# Fitting a minibinder to a phage integrase surface

How does a small protein grip a surface where oily side chains sit among charged ones? It has to cover the hydrophobic groups while giving nearby polar groups partners to make up for the water they lose. That is the problem on this phage integrase family protein.

Target sequence: MMTALRGYLRFLAASDLCRPGLEHAVPRIPQWRLSSLPRYLSPDQVERVVGSCDLQTTRGVRDRAILLLLARLGLRAGDILAMQLQDIDWRSGTLRVRGKGRSESLLPLPQDAGDAVLCYLNDARPAVDRDRMFLTATAPFRPFCGSPSISQIVSHALTRAGIEDPPSRGANLLRHSAATHLLRSGATLQSVGALL

Starting binder, a 77-residue miniprotein: MSREERLEELRELLEEGEEVLEEAKRSGGPGVSVAELERRIAEVRAIYESGRAPLIEDLPQQALSWLILRYRRAKAQ

The binder's third helix lies across the target's Trp90, Leu118 and Leu121, with Asp115 close by. Its first helix meets target Arg91, and a binder loop passes target Leu85 and Gln86.

All structures and binding outcomes here come from computational prediction, not measurement. Each candidate is compared with the parent sequence, the best design up to that point. Replacements are always in the binder.

## Candidate 1

Glu16Val + Glu57Tyr + Leu59Thr + Arg73Met is predicted to destabilize the complex strongly. No reliable binding geometry emerges, so only the old contacts offer clues. Valine cannot keep Glu16's salt bridge to target Arg91, and methionine cannot donate Arg73's hydrogen bonds to target Gln111 and the Leu109 backbone.

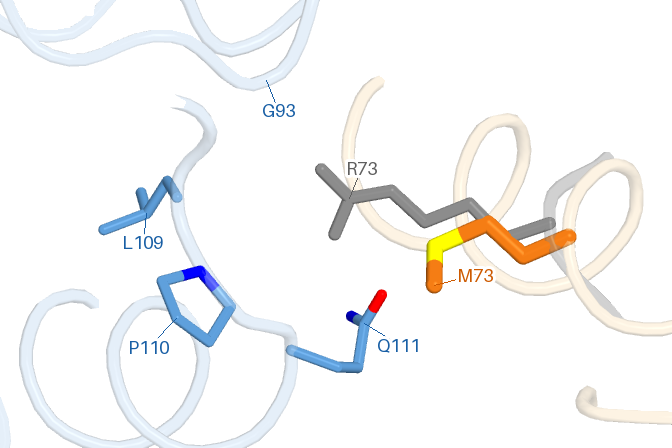
Arg73Met overlaid on the parent's pose near target Leu109 and Gln111, with the old side chain gray, the new one orange and target residues blue. Each close-up shows one of several predicted models, with close polar atoms joined by dashes; some don't hold up in repeat predictions, and the text doesn't count them.

## Candidate 2

For Ile56Ala + Gln62Tyr + Leu69Ala + Arg73Lys, the predicted effect is strongly negative. Tyr62 still rests against target Trp90, but Ala56 loses target Gln86, and binder Arg70 loses its salt bridge to target Asp115. Lys73 finds no lasting partner despite keeping the charge, suggesting that arginine's reach and branched hydrogen-bonding tip matter.

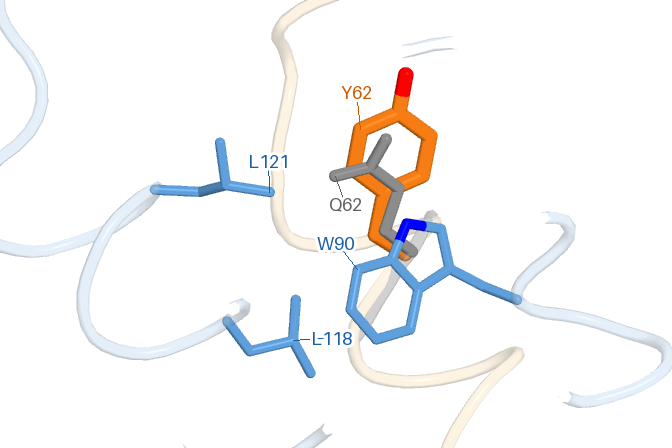
Gln62Tyr beside target Trp90, Leu118 and Leu121.

## Candidate 3

Glu57Arg + Gln62Asn + Ala63Ile is predicted to stabilize the complex. Glu57 only grazed target Leu85, whereas Arg57 forms salt bridges with target Asp129 and Asp131 and a hydrogen bond to the Arg130 backbone. Ile63 settles against target Leu118, which alanine hardly reached, and Asn62 keeps the Trp90 contact.

Charge matching and fuller hydrophobic packing are both plausible contributors, though neither is tested alone. This becomes the parent sequence.

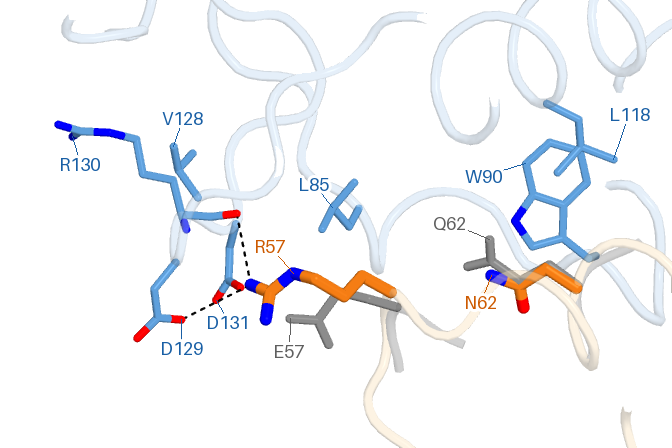
Glu57Arg and Gln62Asn with target Trp90, Asp129, Arg130 and Asp131.

## Candidate 4

Glu9Gln + Leu13Asp + Leu59Gln + Arg70Tyr has a strongly negative predicted effect. Gln9 and Asp13 both engage target Arg91, but binder Glu16 loses it. Tyr70 gives up the salt bridge to target Asp115, binder Arg73 loses its bond to Gln111, and Gln59 sets a polar amide against target Leu121. New contacts around Arg91 apparently cannot offset these changes.

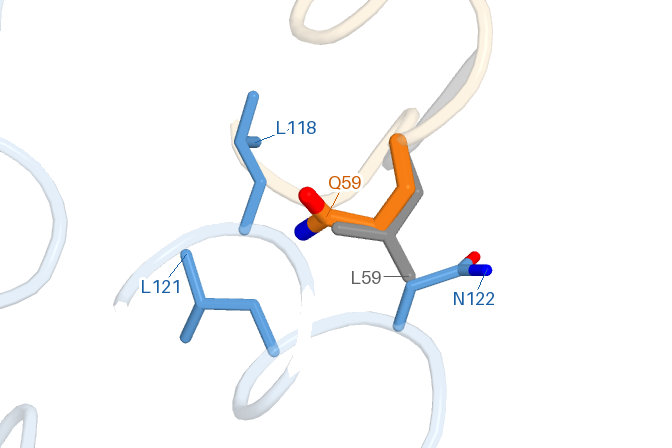
Leu59Gln beside target Leu118, Leu121 and Asn122.

## Candidate 5

A large destabilization is predicted for Ile63Val + Trp66Leu + Leu69Glu + Arg70Gly, with no dependable placement of the binder. In the parent, Trp66 touches target Trp90, Leu109, Pro110, Gln111, Gly114 and Leu118 while hydrogen bonding to Asp115. Leucine has neither that breadth nor a side-chain donor. Glycine also removes Arg70's charge and tends to loosen helices.

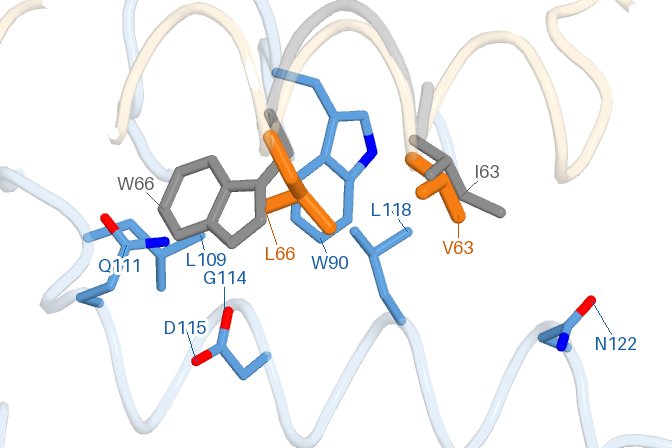
Trp66Leu and Ile63Val overlaid on the parent's pose near target Trp90, Asp115 and Leu118.

## Candidate 6

With Glu16Gln + Arg70Tyr + Arg73Gln, the predicted effect is sharply negative, and the binding arrangement is uncertain. All the new side chains can hydrogen bond, but none can form the parent's salt bridges to target Arg91 and Asp115. Polarity alone seems insufficient, even with binder Trp66 intact.

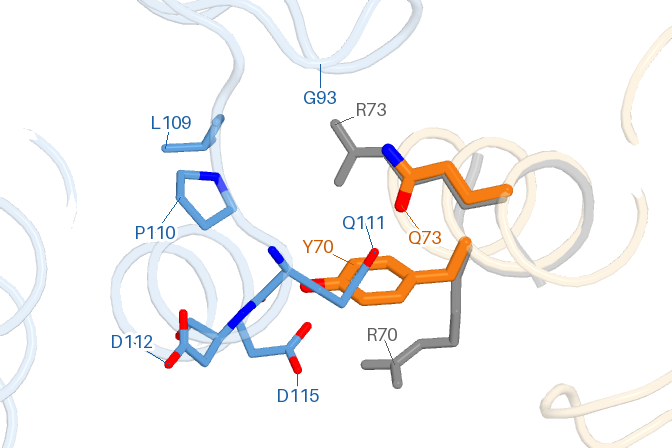
Arg70Tyr and Arg73Gln overlaid on the parent's pose near target Leu109, Gln111 and Asp115.

## Candidate 7

Glu9Thr + Leu59Ala + Trp66Val + Arg70Tyr is predicted to destabilize the complex severely. No trustworthy docked structure results. Alanine and valine offer much less surface to target Leu121 and Trp90, respectively, and Asp115 is left without its former partners at 66 and 70.

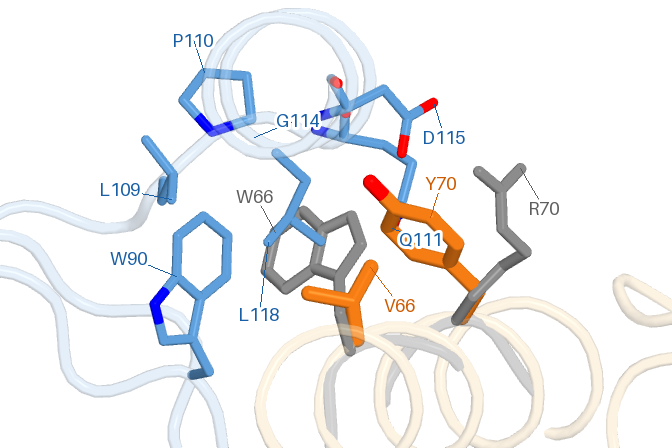
Trp66Val and Arg70Tyr overlaid on the parent's pose near target Trp90, Gln111 and Asp115.

## Candidate 8

The predicted effect of Glu9His + Asn62Ser + Leu69Pro is strongly negative. The replaced positions keep similar contacts, with Ser62 still against target Trp90. Elsewhere, binder Leu13 leaves target Arg91, Arg57 loses its salt bridge to Asp129, and Arg73 releases the Leu109 backbone. Proline interrupts helical hydrogen bonding, so a distorted third helix could explain these scattered losses.

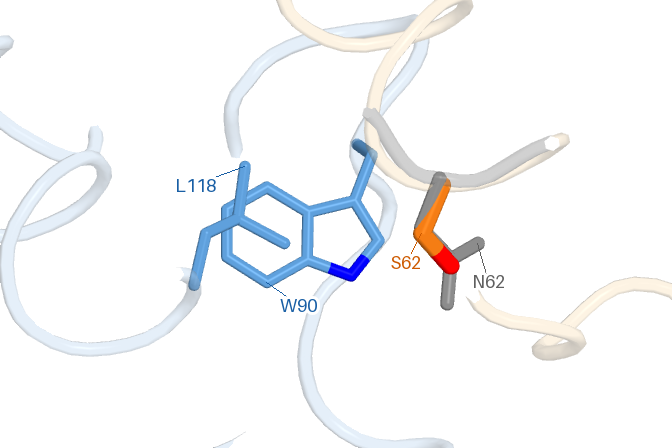
Asn62Ser beside target Trp90 and Leu118.

## Candidate 9

Leu59Ile + Gln61Tyr + Asn62Leu has an essentially neutral predicted effect. Ile59 preserves leucine's contacts with target Leu121 and Asn122. Leu62 reaches Leu118 as well as Trp90, and Tyr61 brushes Arg91. The added contact brings no clear benefit, so the parent stays.

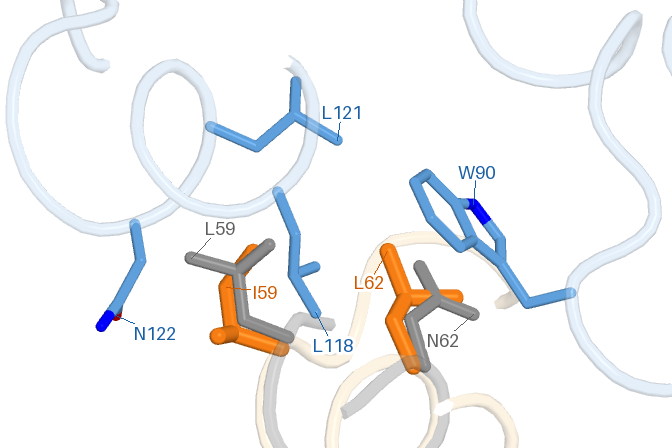
Leu59Ile and Asn62Leu with target Trp90, Leu118, Leu121 and Asn122.

## Candidate 10

Ile56Val + Asn62Leu + Ser65Ala is predicted to leave stability about unchanged. Val56 still meets target Leu85 and Gln86, Leu62 meets Trp90, and Ala65 meets Trp90 and Arg91. Serine's hydroxyl appears dispensable here. The parent is retained.

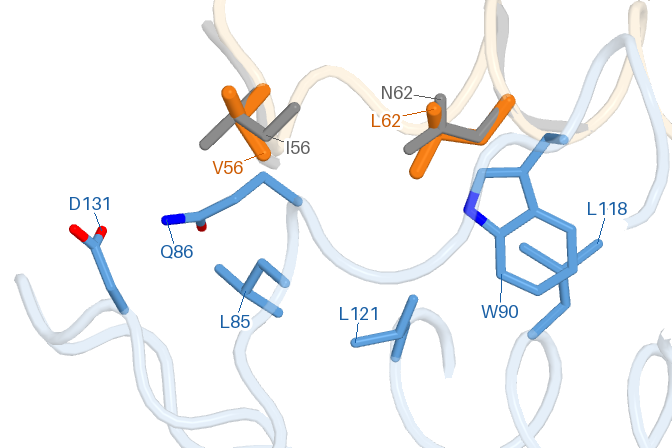
Ile56Val and Asn62Leu with target Leu85, Gln86 and Trp90.

## Candidate 11

For Glu16Tyr + Arg57His + Ile63Val, the predicted effect is negative. Shorter and mostly uncharged, His57 leans on target Leu85 instead of pairing with Asp129 and Asp131. Tyr16 and binder Leu13 both lose target Arg91, while Val63 keeps Leu118. The missing salt bridges are a likely cost, but their separate shares are unknown.

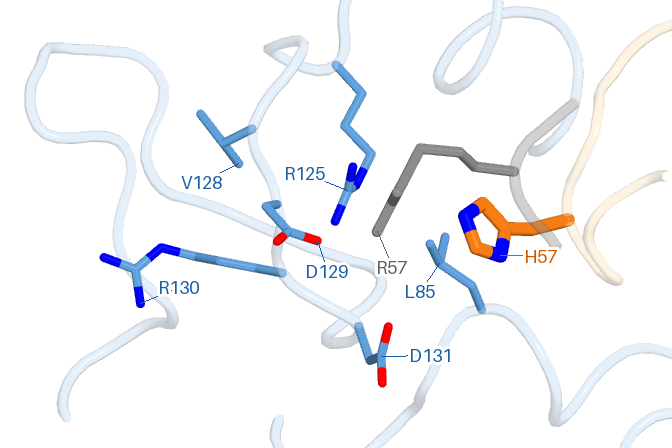
Arg57His with target Leu85, Asp129 and Asp131.

## Candidate 12

Glu9Lys + Leu59Trp + Trp66Leu is predicted to destabilize the complex greatly, leaving no convincing bound arrangement. Adding tryptophan at 59 fails to make up for removing it at 66. The bulky ring may crowd target Leu121 and Asn122, while Lys9 brings positive charge near target Arg91.

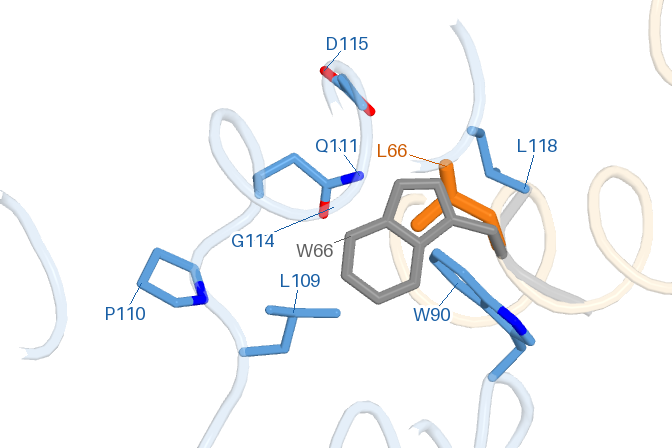
Trp66Leu overlaid on the parent's pose near target Trp90, Asp115 and Leu118.

## Candidate 13

Glu12Arg + Ser65Asn + Trp66Ser + Arg70Ala yields a strongly negative predicted effect. The binder cannot be positioned with confidence. Serine and alanine strip away most of the side-chain surface that met target Trp90, Gln111 and Asp115, and Arg12 may repel target Arg91.

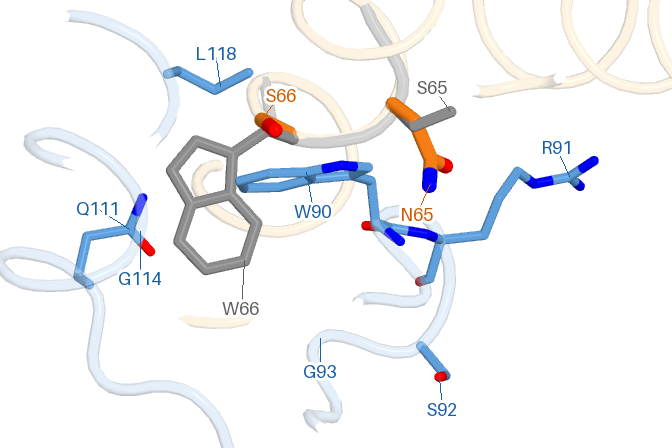
Trp66Ser and Ser65Asn overlaid on the parent's pose near target Trp90, Arg91 and Leu118.

## Candidate 14

The predicted effect of Leu55Thr + Ile56Val + Leu59Ile + Ser65Ala is positive. Val56, Ile59 and Ala65 keep their predecessors' partners, and position 55 still has no persistent target contact. Binder Ile63 gains target Asn122, while Leu13 and Glu16 no longer hold Arg91.

The contacts do not clearly explain the gain. All but Leu55Thr appeared in neutral candidates, but those also carried Leu62, so threonine cannot take the credit. This becomes the parent sequence.

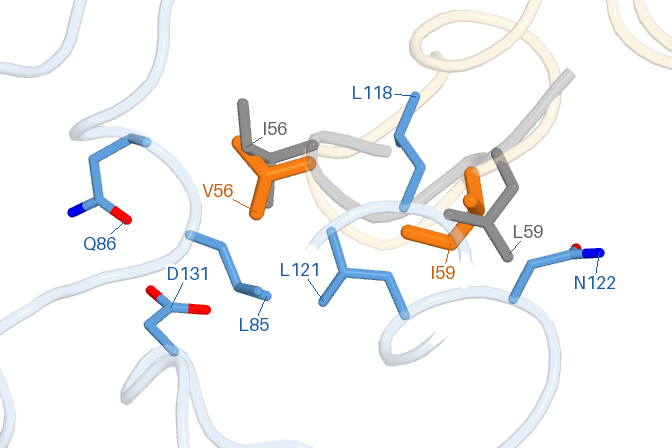
Ile56Val and Leu59Ile with target Leu85, Gln86, Leu121 and Asn122.

## Candidate 15

Glu16Leu + Ile59Phe + Leu69Val + Arg70Met is predicted to destabilize the complex strongly. Met70 stays against target Gln111 but cannot form a salt bridge with Asp115. Phe59 loses target Asn122, binder Val56 loses Gln86, and Arg73 loses its bond to Gln111 while gaining the Gly93 backbone. Val69's closer contact with target Arg91 and Ser92 apparently does not compensate.

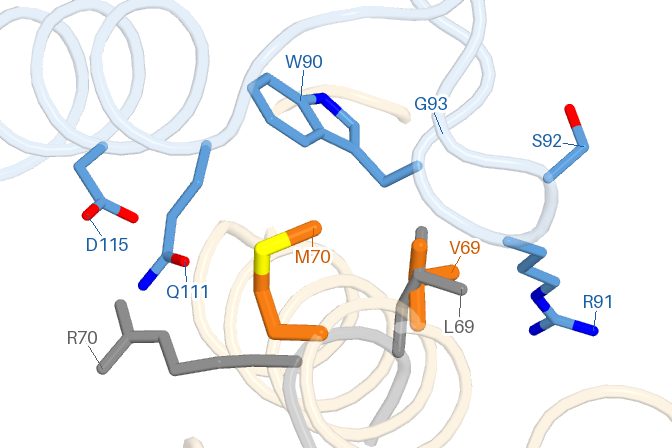
Leu69Val and Arg70Met with target Arg91, Ser92, Gln111 and Asp115.

## What this target asks of a binder

The best design is candidate 14, which carries candidate 3's replacements along with its own. Its interface is confidently modelled, and it is predicted to bind better than the starting design.

Final sequence: MSREERLEELRELLEEGEEVLEEAKRSGGPGVSVAELERRIAEVRAIYESGRAPTVRDIPQNILAWLILRYRRAKAQ

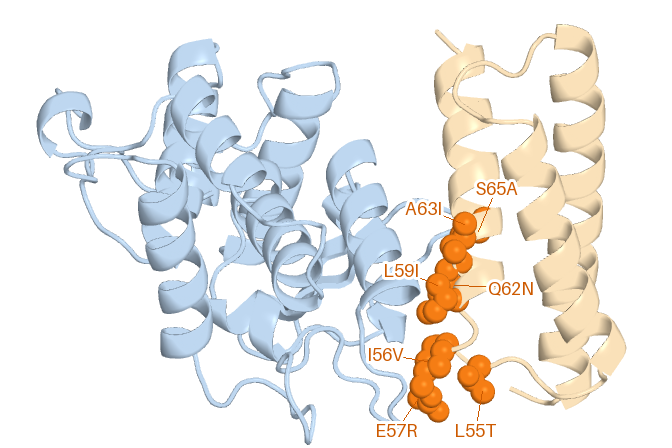
The final complex, with the target pale blue, the binder pale orange and side chains that differ from the start as orange spheres.

The predictions favor a broad aromatic center flanked by arginines. Binder Trp66 spans the surface from target Trp90 to Leu118 and hydrogen bonds to Asp115. Arg70 pairs with Asp115, Arg73 bonds to Gln111 and the Leu109 backbone, and Arg57 reaches Asp129 and Asp131. Every candidate that removes one of these fares worse, though always alongside other replacements.

Around them, the predictions favor modest hydrophobic side chains: valine or isoleucine at 56 against target Leu85 and Gln86, isoleucine or leucine at 59 against Leu121, and isoleucine at 63 against Leu118. Beside target Trp90, position 62 tolerates asparagine or leucine, and 65 serine or alanine.

The predictions argue against shrinking Trp66, neutralizing the arginines, or making position 59 tiny, polar or aromatic. Leu69 also seems worth keeping despite its light contact, and proline there is a particular risk. Extra contacts with target Arg91 look like a poor trade for the third helix's hold on Asp115 and Gln111.